# Designing a minibinder against an Odoribacteraceae pentapeptide repeat protein

A tyrosine near the N terminus marks one end of the site on this target, a pentapeptide repeat-containing protein from Odoribacteraceae. The binder is an 84-residue miniprotein. All structures here are computed, as is every call on whether a substitution strengthens, weakens or maintains binding.

Target: MAFYDVLFKECKLTGTDFSSCNLFSSFRFGQCQMRYVNFRKMKMIKTSFTMCDMAGADFANANLQGSFFGQCDLSGAMFHNTDLTAADFSIAYNRVVIPGNNKLKNAVFSRFNIEGLVVHLGIKLKG

Starting binder: SSRPKARLLESSDDRFRYEVEYNGKIFIFELERFPDDPNSYDVAVYLEGADEPIHIFVAKVSEKHLEKFVKYMARILSHNPAAQ

The binder's fifth strand pairs with target D5 and L7, while its helix lies across target Y4, F8, F18, C21 and F27. Each mutant is built on and compared with the template, the best design so far.

## F69I/H79F

In the binder helix, F69 packs against target Y4 and V6, while H79 hydrogen-bonds to target S20 and the D17 backbone. With F69I/H79F, the binder is predicted to bind less avidly. I69 only grazes target F24, and F79 grazes G15 and D17. Lost packing and lost hydrogen bonds could both contribute.

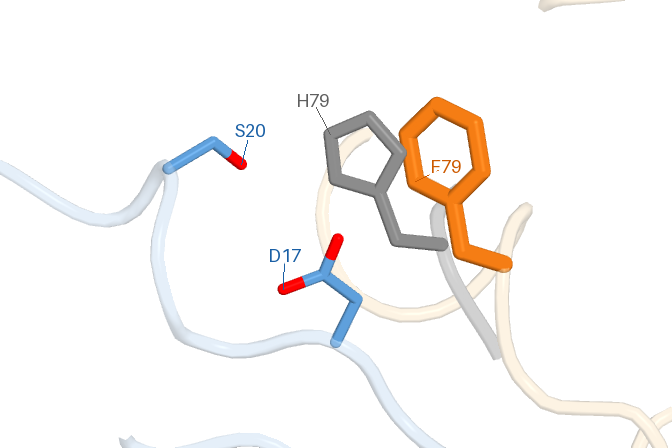
H79F beside target D17 and S20, with the old side chain gray, the new one orange and target residues blue. Only one of the repeated predictions is pictured each time, with dashes for its possible hydrogen bonds; only those that persist from model to model count as bonds in the text.

## K60P/Y72R

Binder K60 makes a backbone hydrogen bond with target D5. Y72 rests on target Y4, C21, L23 and F27 and hydrogen-bonds to S25. K60P/Y72R is a large predicted loss for binding. No reliable pose emerges. Proline lacks the amide hydrogen used in strand pairing, and arginine brings charge to a mostly nonpolar patch, so either may be responsible.

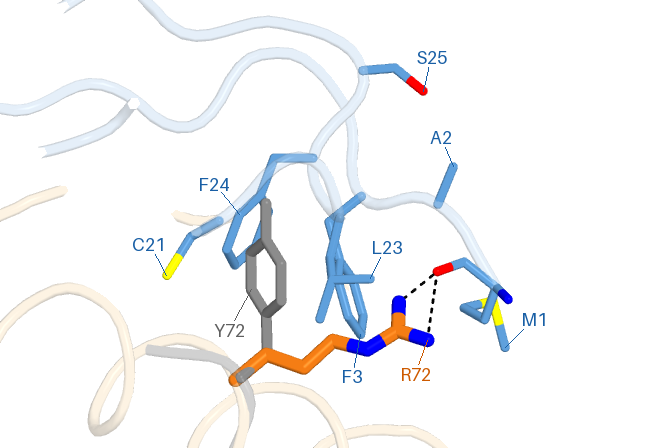
Y72R with target C21, L23, F24 and S25.

## V58R/F69Y

Binder V58 pairs with the target L7 backbone and touches K9, and F69 sits on Y4 and V6. The predicted outcome for V58R/F69Y is a steep loss of affinity. The complex cannot be modelled with confidence. Arginine may repel target K9, and the added hydroxyl may suit the nonpolar contact poorly.

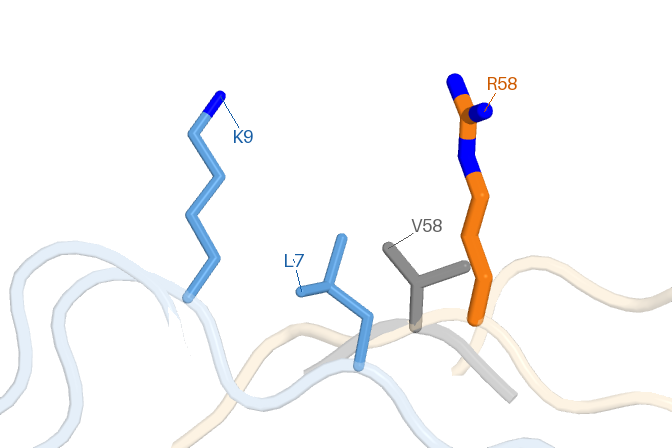
V58R with target L7 and K9.

## F69Y/H79N

This pair alters the binder's contacts with target Y4 and V6 (F69) and with D17 and S20 (H79). Looking at F69Y/H79N, the computed verdict is strongly unfavorable. Again the pose is uncertain. F69Y recurs from the previous mutant, which casts suspicion on it without isolating it.

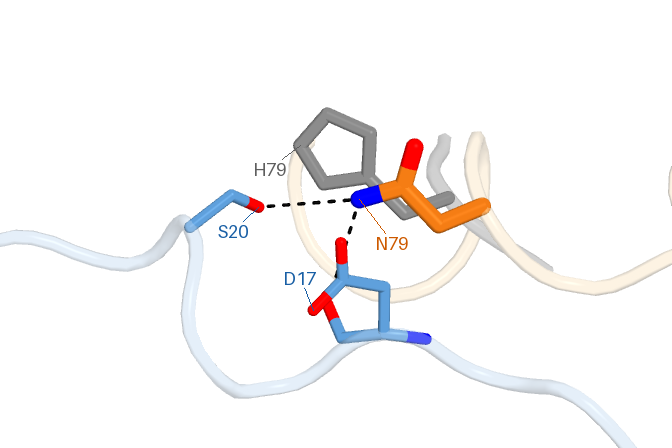
H79N with target D17 and S20.

## F69H/Y72A

Binder F69 and Y72 both lean on target Y4 and together span V6, C21, L23 and F27. With F69H/Y72A, the binder is expected to bind far less avidly. It finds no dependable pose, perhaps because too much nonpolar surface disappears at once.

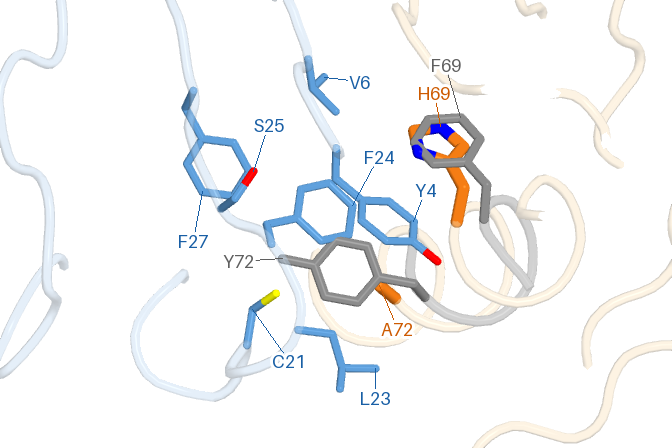
F69H/Y72A with target Y4, V6, C21, L23 and F27.

## F69I/P81T

Binder F69 covers target Y4 and V6, and P81, just past the helix, touches target G15. F69I/P81T is a modelled loss for binding. I69 reaches target Y4 and F24 but leaves V6, and T81 makes no lasting contact. Both rings may fit better than their branched replacements.

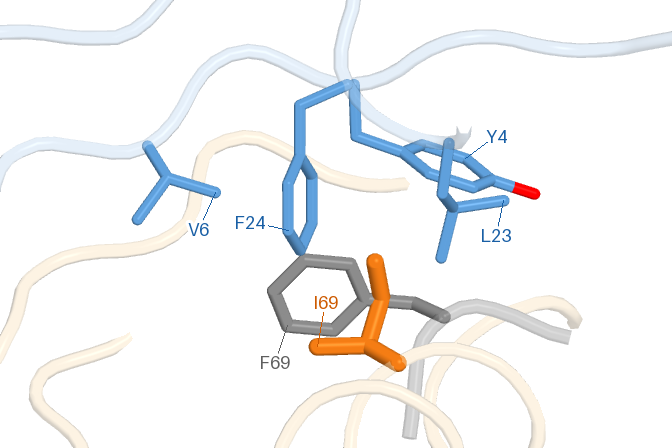
F69I with target Y4, V6 and F24.

## F69L/H79Y

The binder residues replaced are again F69, on target Y4 and V6, and H79, bonded to D17 and S20. For F69L/H79Y, the prediction is reduced affinity. L69 packs only on target F24, and Y79 lies along G15, T16 and D17 without hydrogen bonds. Extra packing there apparently cannot offset what is lost.

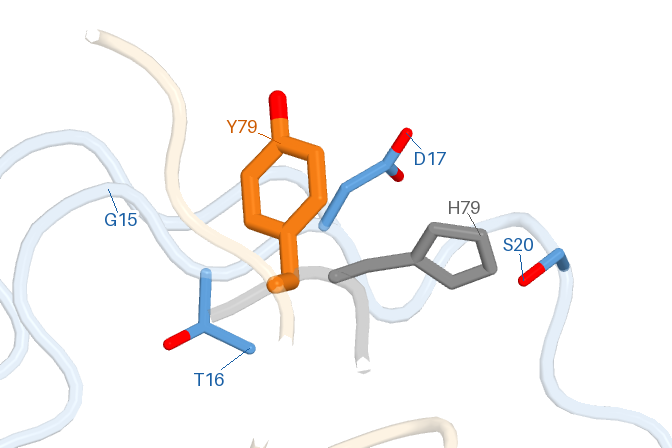
H79Y with target G15, T16, D17 and S20.

## F57Y/K68E

F57, on the binder strand, packs against target V6 and F8, while K68 in the helix skims target Y4. For F57Y/K68E, the computed verdict is favorable, and this mutant becomes the template.

The pose shifts. Y57 now pairs with the target L7 backbone, previously V58's role, and packs on L7. Binder I56 covers target F8, H55 pairs with K9 and I54 meets C11, while E68 brushes M1, A2 and Y4. The new strand register may explain the gain, though neither substitution can be credited alone.

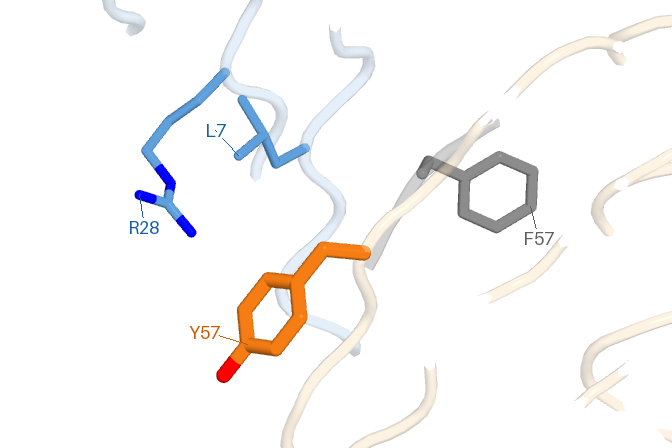
F57Y with target L7 and R28, the old binder laid onto the new pose.

## Y72G/H79S

Binder Y72 now packs on target Y4, L23, F24 and S25, hydrogen-bonding to the last two. H79 still bonds to D17 and S20. With Y72G/H79S, the binder is predicted to bind more avidly, and both substitutions carry forward.

G72 only brushes target C21, L23 and F24, while S79 hydrogen-bonds to the D17 backbone. Binder H65 and E68 gain target M1, and V61 moves from Y4 to F3. Glycine usually destabilizes helices, but removing bulk may let this one seat better in the shifted pose.

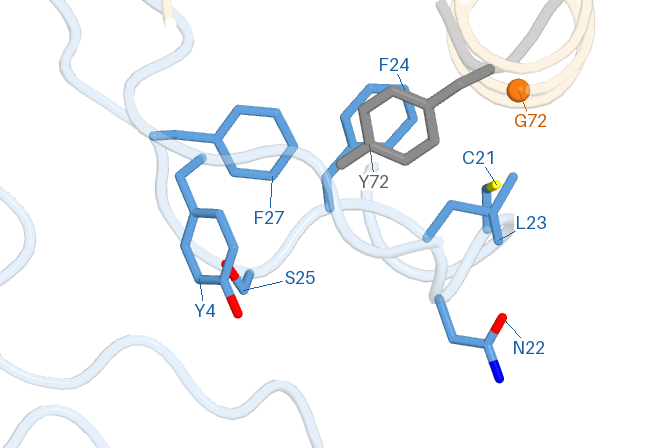
Y72G with target Y4, L23, F24 and S25.

## I56S/G72W

Binder I56 rests on target F8, and G72 lies lightly against C21, L23 and F24. I56S/G72W is a major predicted loss for binding. S56 leaves F8, and W72 packs on target Y4, C21, L23 and F27. The pose shifts, restoring the original strand pairing with target L7 and D5. Losing the F8 contact and adding bulk may both disfavor the newer register.

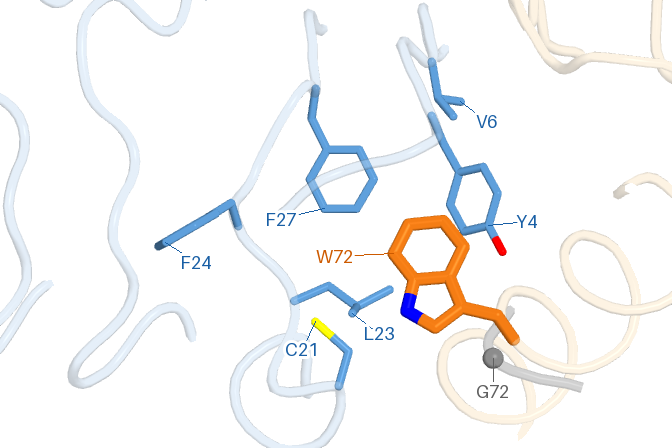
G72W with target Y4, C21, L23 and F27.

## V58E/S79T

Binder V58 now only skims target Y4, D5 and V6, and S79 bonds to the D17 backbone. The predicted outcome for V58E/S79T is essentially unchanged affinity, so the template stays. T79 keeps the hydrogen bond, suggesting that either small hydroxyl side chain serves. E58 pairs with target L7, while binder E52 loses its salt bridge to target K12, so gains and losses may cancel.

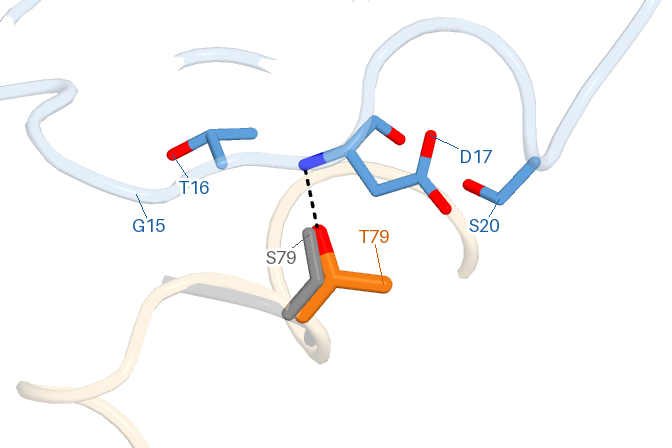
S79T with target G15, T16, D17 and S20.

## E68N/M73A

In the binder helix, E68 packs on target M1, F3 and L23, and M73 on F8 and F24. Looking at E68N/M73A, the modelled verdict is sharply unfavorable. N68 just reaches target Y4 and L23, and A73 only grazes F24. The shorter side chains probably leave gaps, notably over target F8.

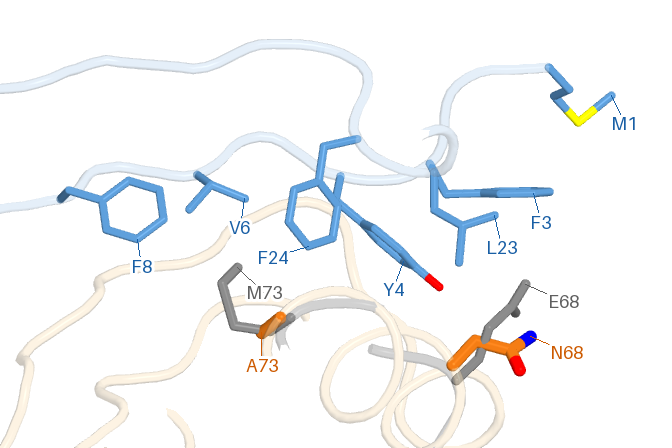
E68N/M73A with target M1, F3, F8, L23 and F24.

## E68Q/G72D

Binder E68 lies on target M1, F3 and L23, with G72 a helical turn away near C21, L23 and F24. With E68Q/G72D, the binder is expected to bind less avidly. D72 hydrogen-bonds to target Y4 and packs on L23, but Q68 keeps only a faint touch on Y4. The new bond may not repay placing a carboxylate against nonpolar surface.

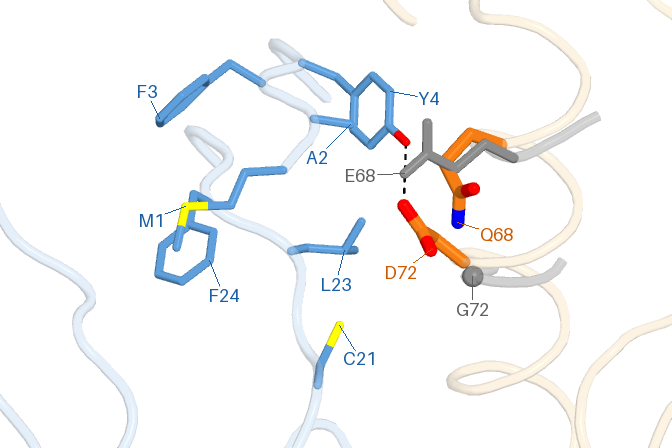
E68Q/G72D with target M1, F3, Y4 and L23.

## I56M/Y57N

Binder I56 covers target F8, and Y57 pairs with L7. I56M/Y57N is a heavy computed loss for binding. M56 leaves F8, N57 packs there instead, and the L7 pairing reverts to binder V58. Asparagine favors strands poorly, which may help the register slip.

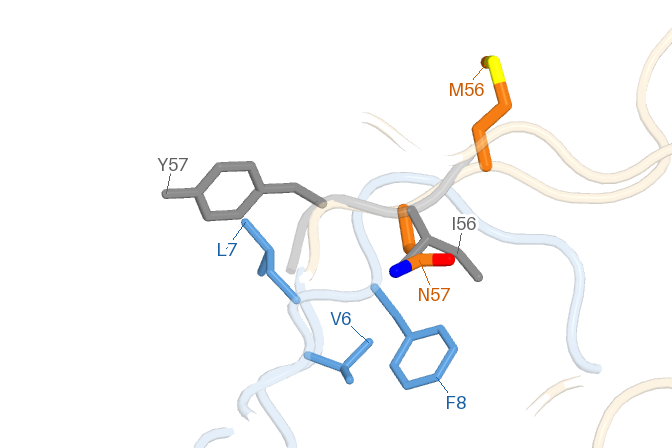
I56M/Y57N with target V6, L7 and F8, the old binder laid onto the new pose.

## Y57W/I76M

Binder Y57 pairs with target L7, while I76 sits among target F18, C21 and F24. For Y57W/I76M, the prediction is a loss of affinity. W57 keeps the pairing and adds target K9, and M76 trades F24 for F8. Binder contacts with target M1 fall away, hinting that the new side chains disturb the helix's seating.

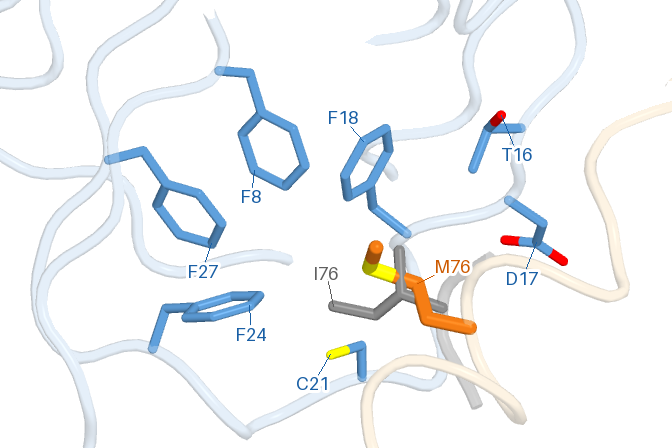
I76M with target F8, F18, C21 and F24.

## R75L/N80Y

Binder R75 packs on target C21 and bonds through its backbone to S20. N80 hydrogen-bonds to the target K12 backbone. For R75L/N80Y, the computed verdict is unfavorable. L75 preserves both contacts, while Y80 packs on K12 and L13 without the hydrogen bond. Binder contacts with target F3 also go, possibly because the bulky ring displaces the helix.

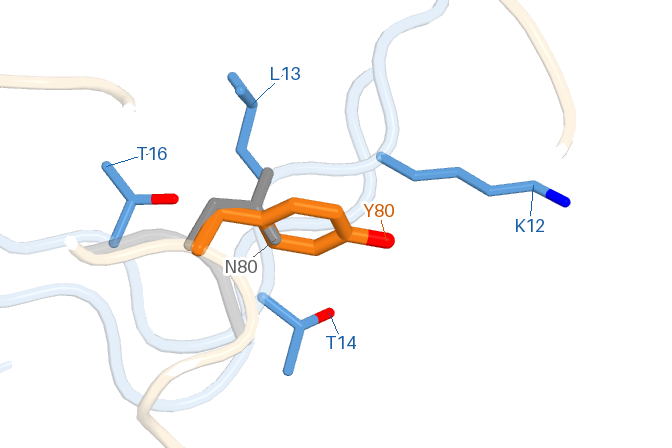
N80Y with target K12, L13, T14 and T16.

## L47I/N80S

L47, on the binder's fourth strand, has no persistent target contact, and N80 bonds to the target K12 backbone. With L47I/N80S, the binder is expected to bind more avidly, making this the new template. I47 stays off the interface and S80 only brushes target T16, but binder P81 now packs on K12 and L13. The smaller serine may make room for it, although an indirect effect of I47 remains possible.

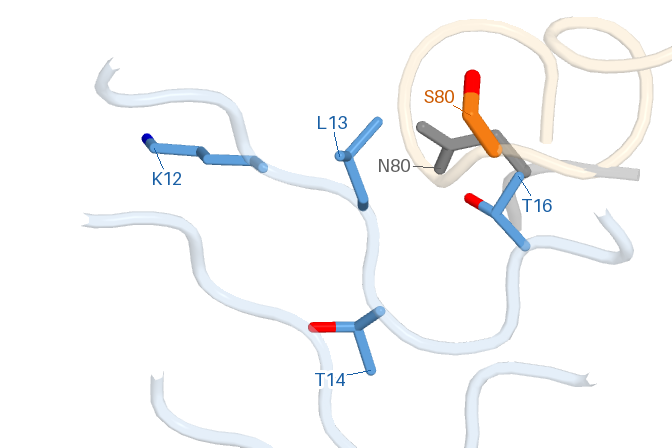
N80S with target K12, L13, T14 and T16.

## K60R/H65D

Binder K60 lightly touches target D5, and H65 lightly touches Y4. K60R/H65D is a predicted loss for binding. R60 skims target F3, Y4, D5 and S25, and D65 still grazes Y4. Binder P81 loses target K12 and L13, a distant effect that the local contacts do not explain.

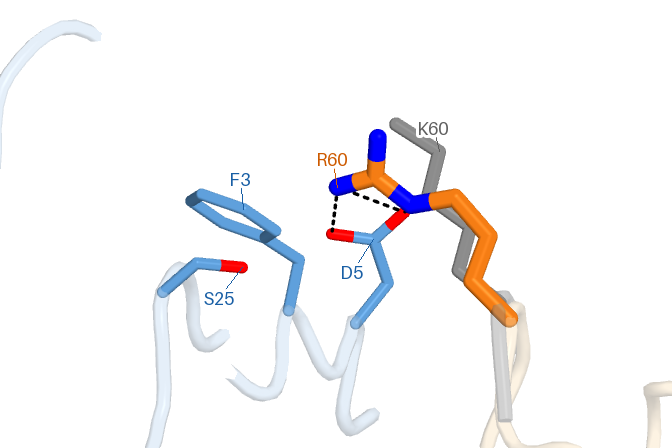
K60R with target F3, D5 and S25.

## L47I/F57Y/K68E/Y72G/H79S/N80S

The best design carries these six substitutions. It is predicted to bind far better than the starting binder, with a confidently modelled interface.

Final binder: SSRPKARLLESSDDRFRYEVEYNGKIFIFELERFPDDPNSYDVAVYIEGADEPIHIYVAKVSEKHLEEFVKGMARILSSSPAAQ

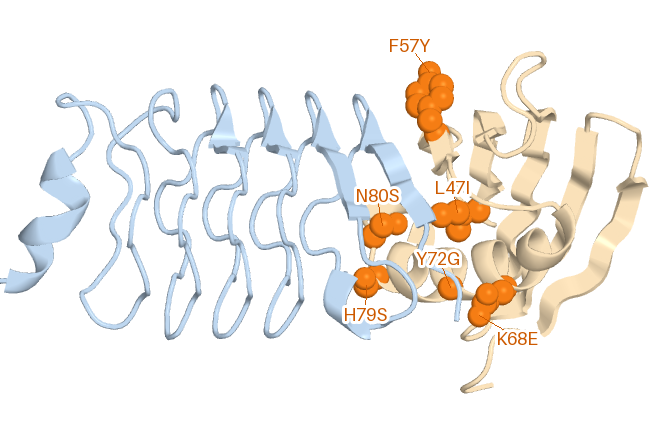
The final complex, with the target pale blue, the binder pale orange and side chains that differ from the start as orange spheres.

## What the target wants

The predictions favor a binder strand paired with the target backbone, Y57 against L7 and A59 against D5, with I56 covering target F8. They also favor nonpolar side chains over the target's aromatic residues: binder V61 and F69 on Y4, M73 on F8 and F24, and I76 on F18, C21 and F24. Binder E68 packs on target L23, and R75 on C21.

Elsewhere, small residues fare best in the final pose: glycine at binder position 72, serine or threonine at 79 to bond with the target D17 backbone, and serine at 80, beside P81 on target K12, L13 and T14.

The models argue against replacing binder F69 or I56, shortening M73, placing charge or bulk at 72, and putting large aromatic rings at 79 or 80. Because substitutions came in pairs, these preferences remain inferences.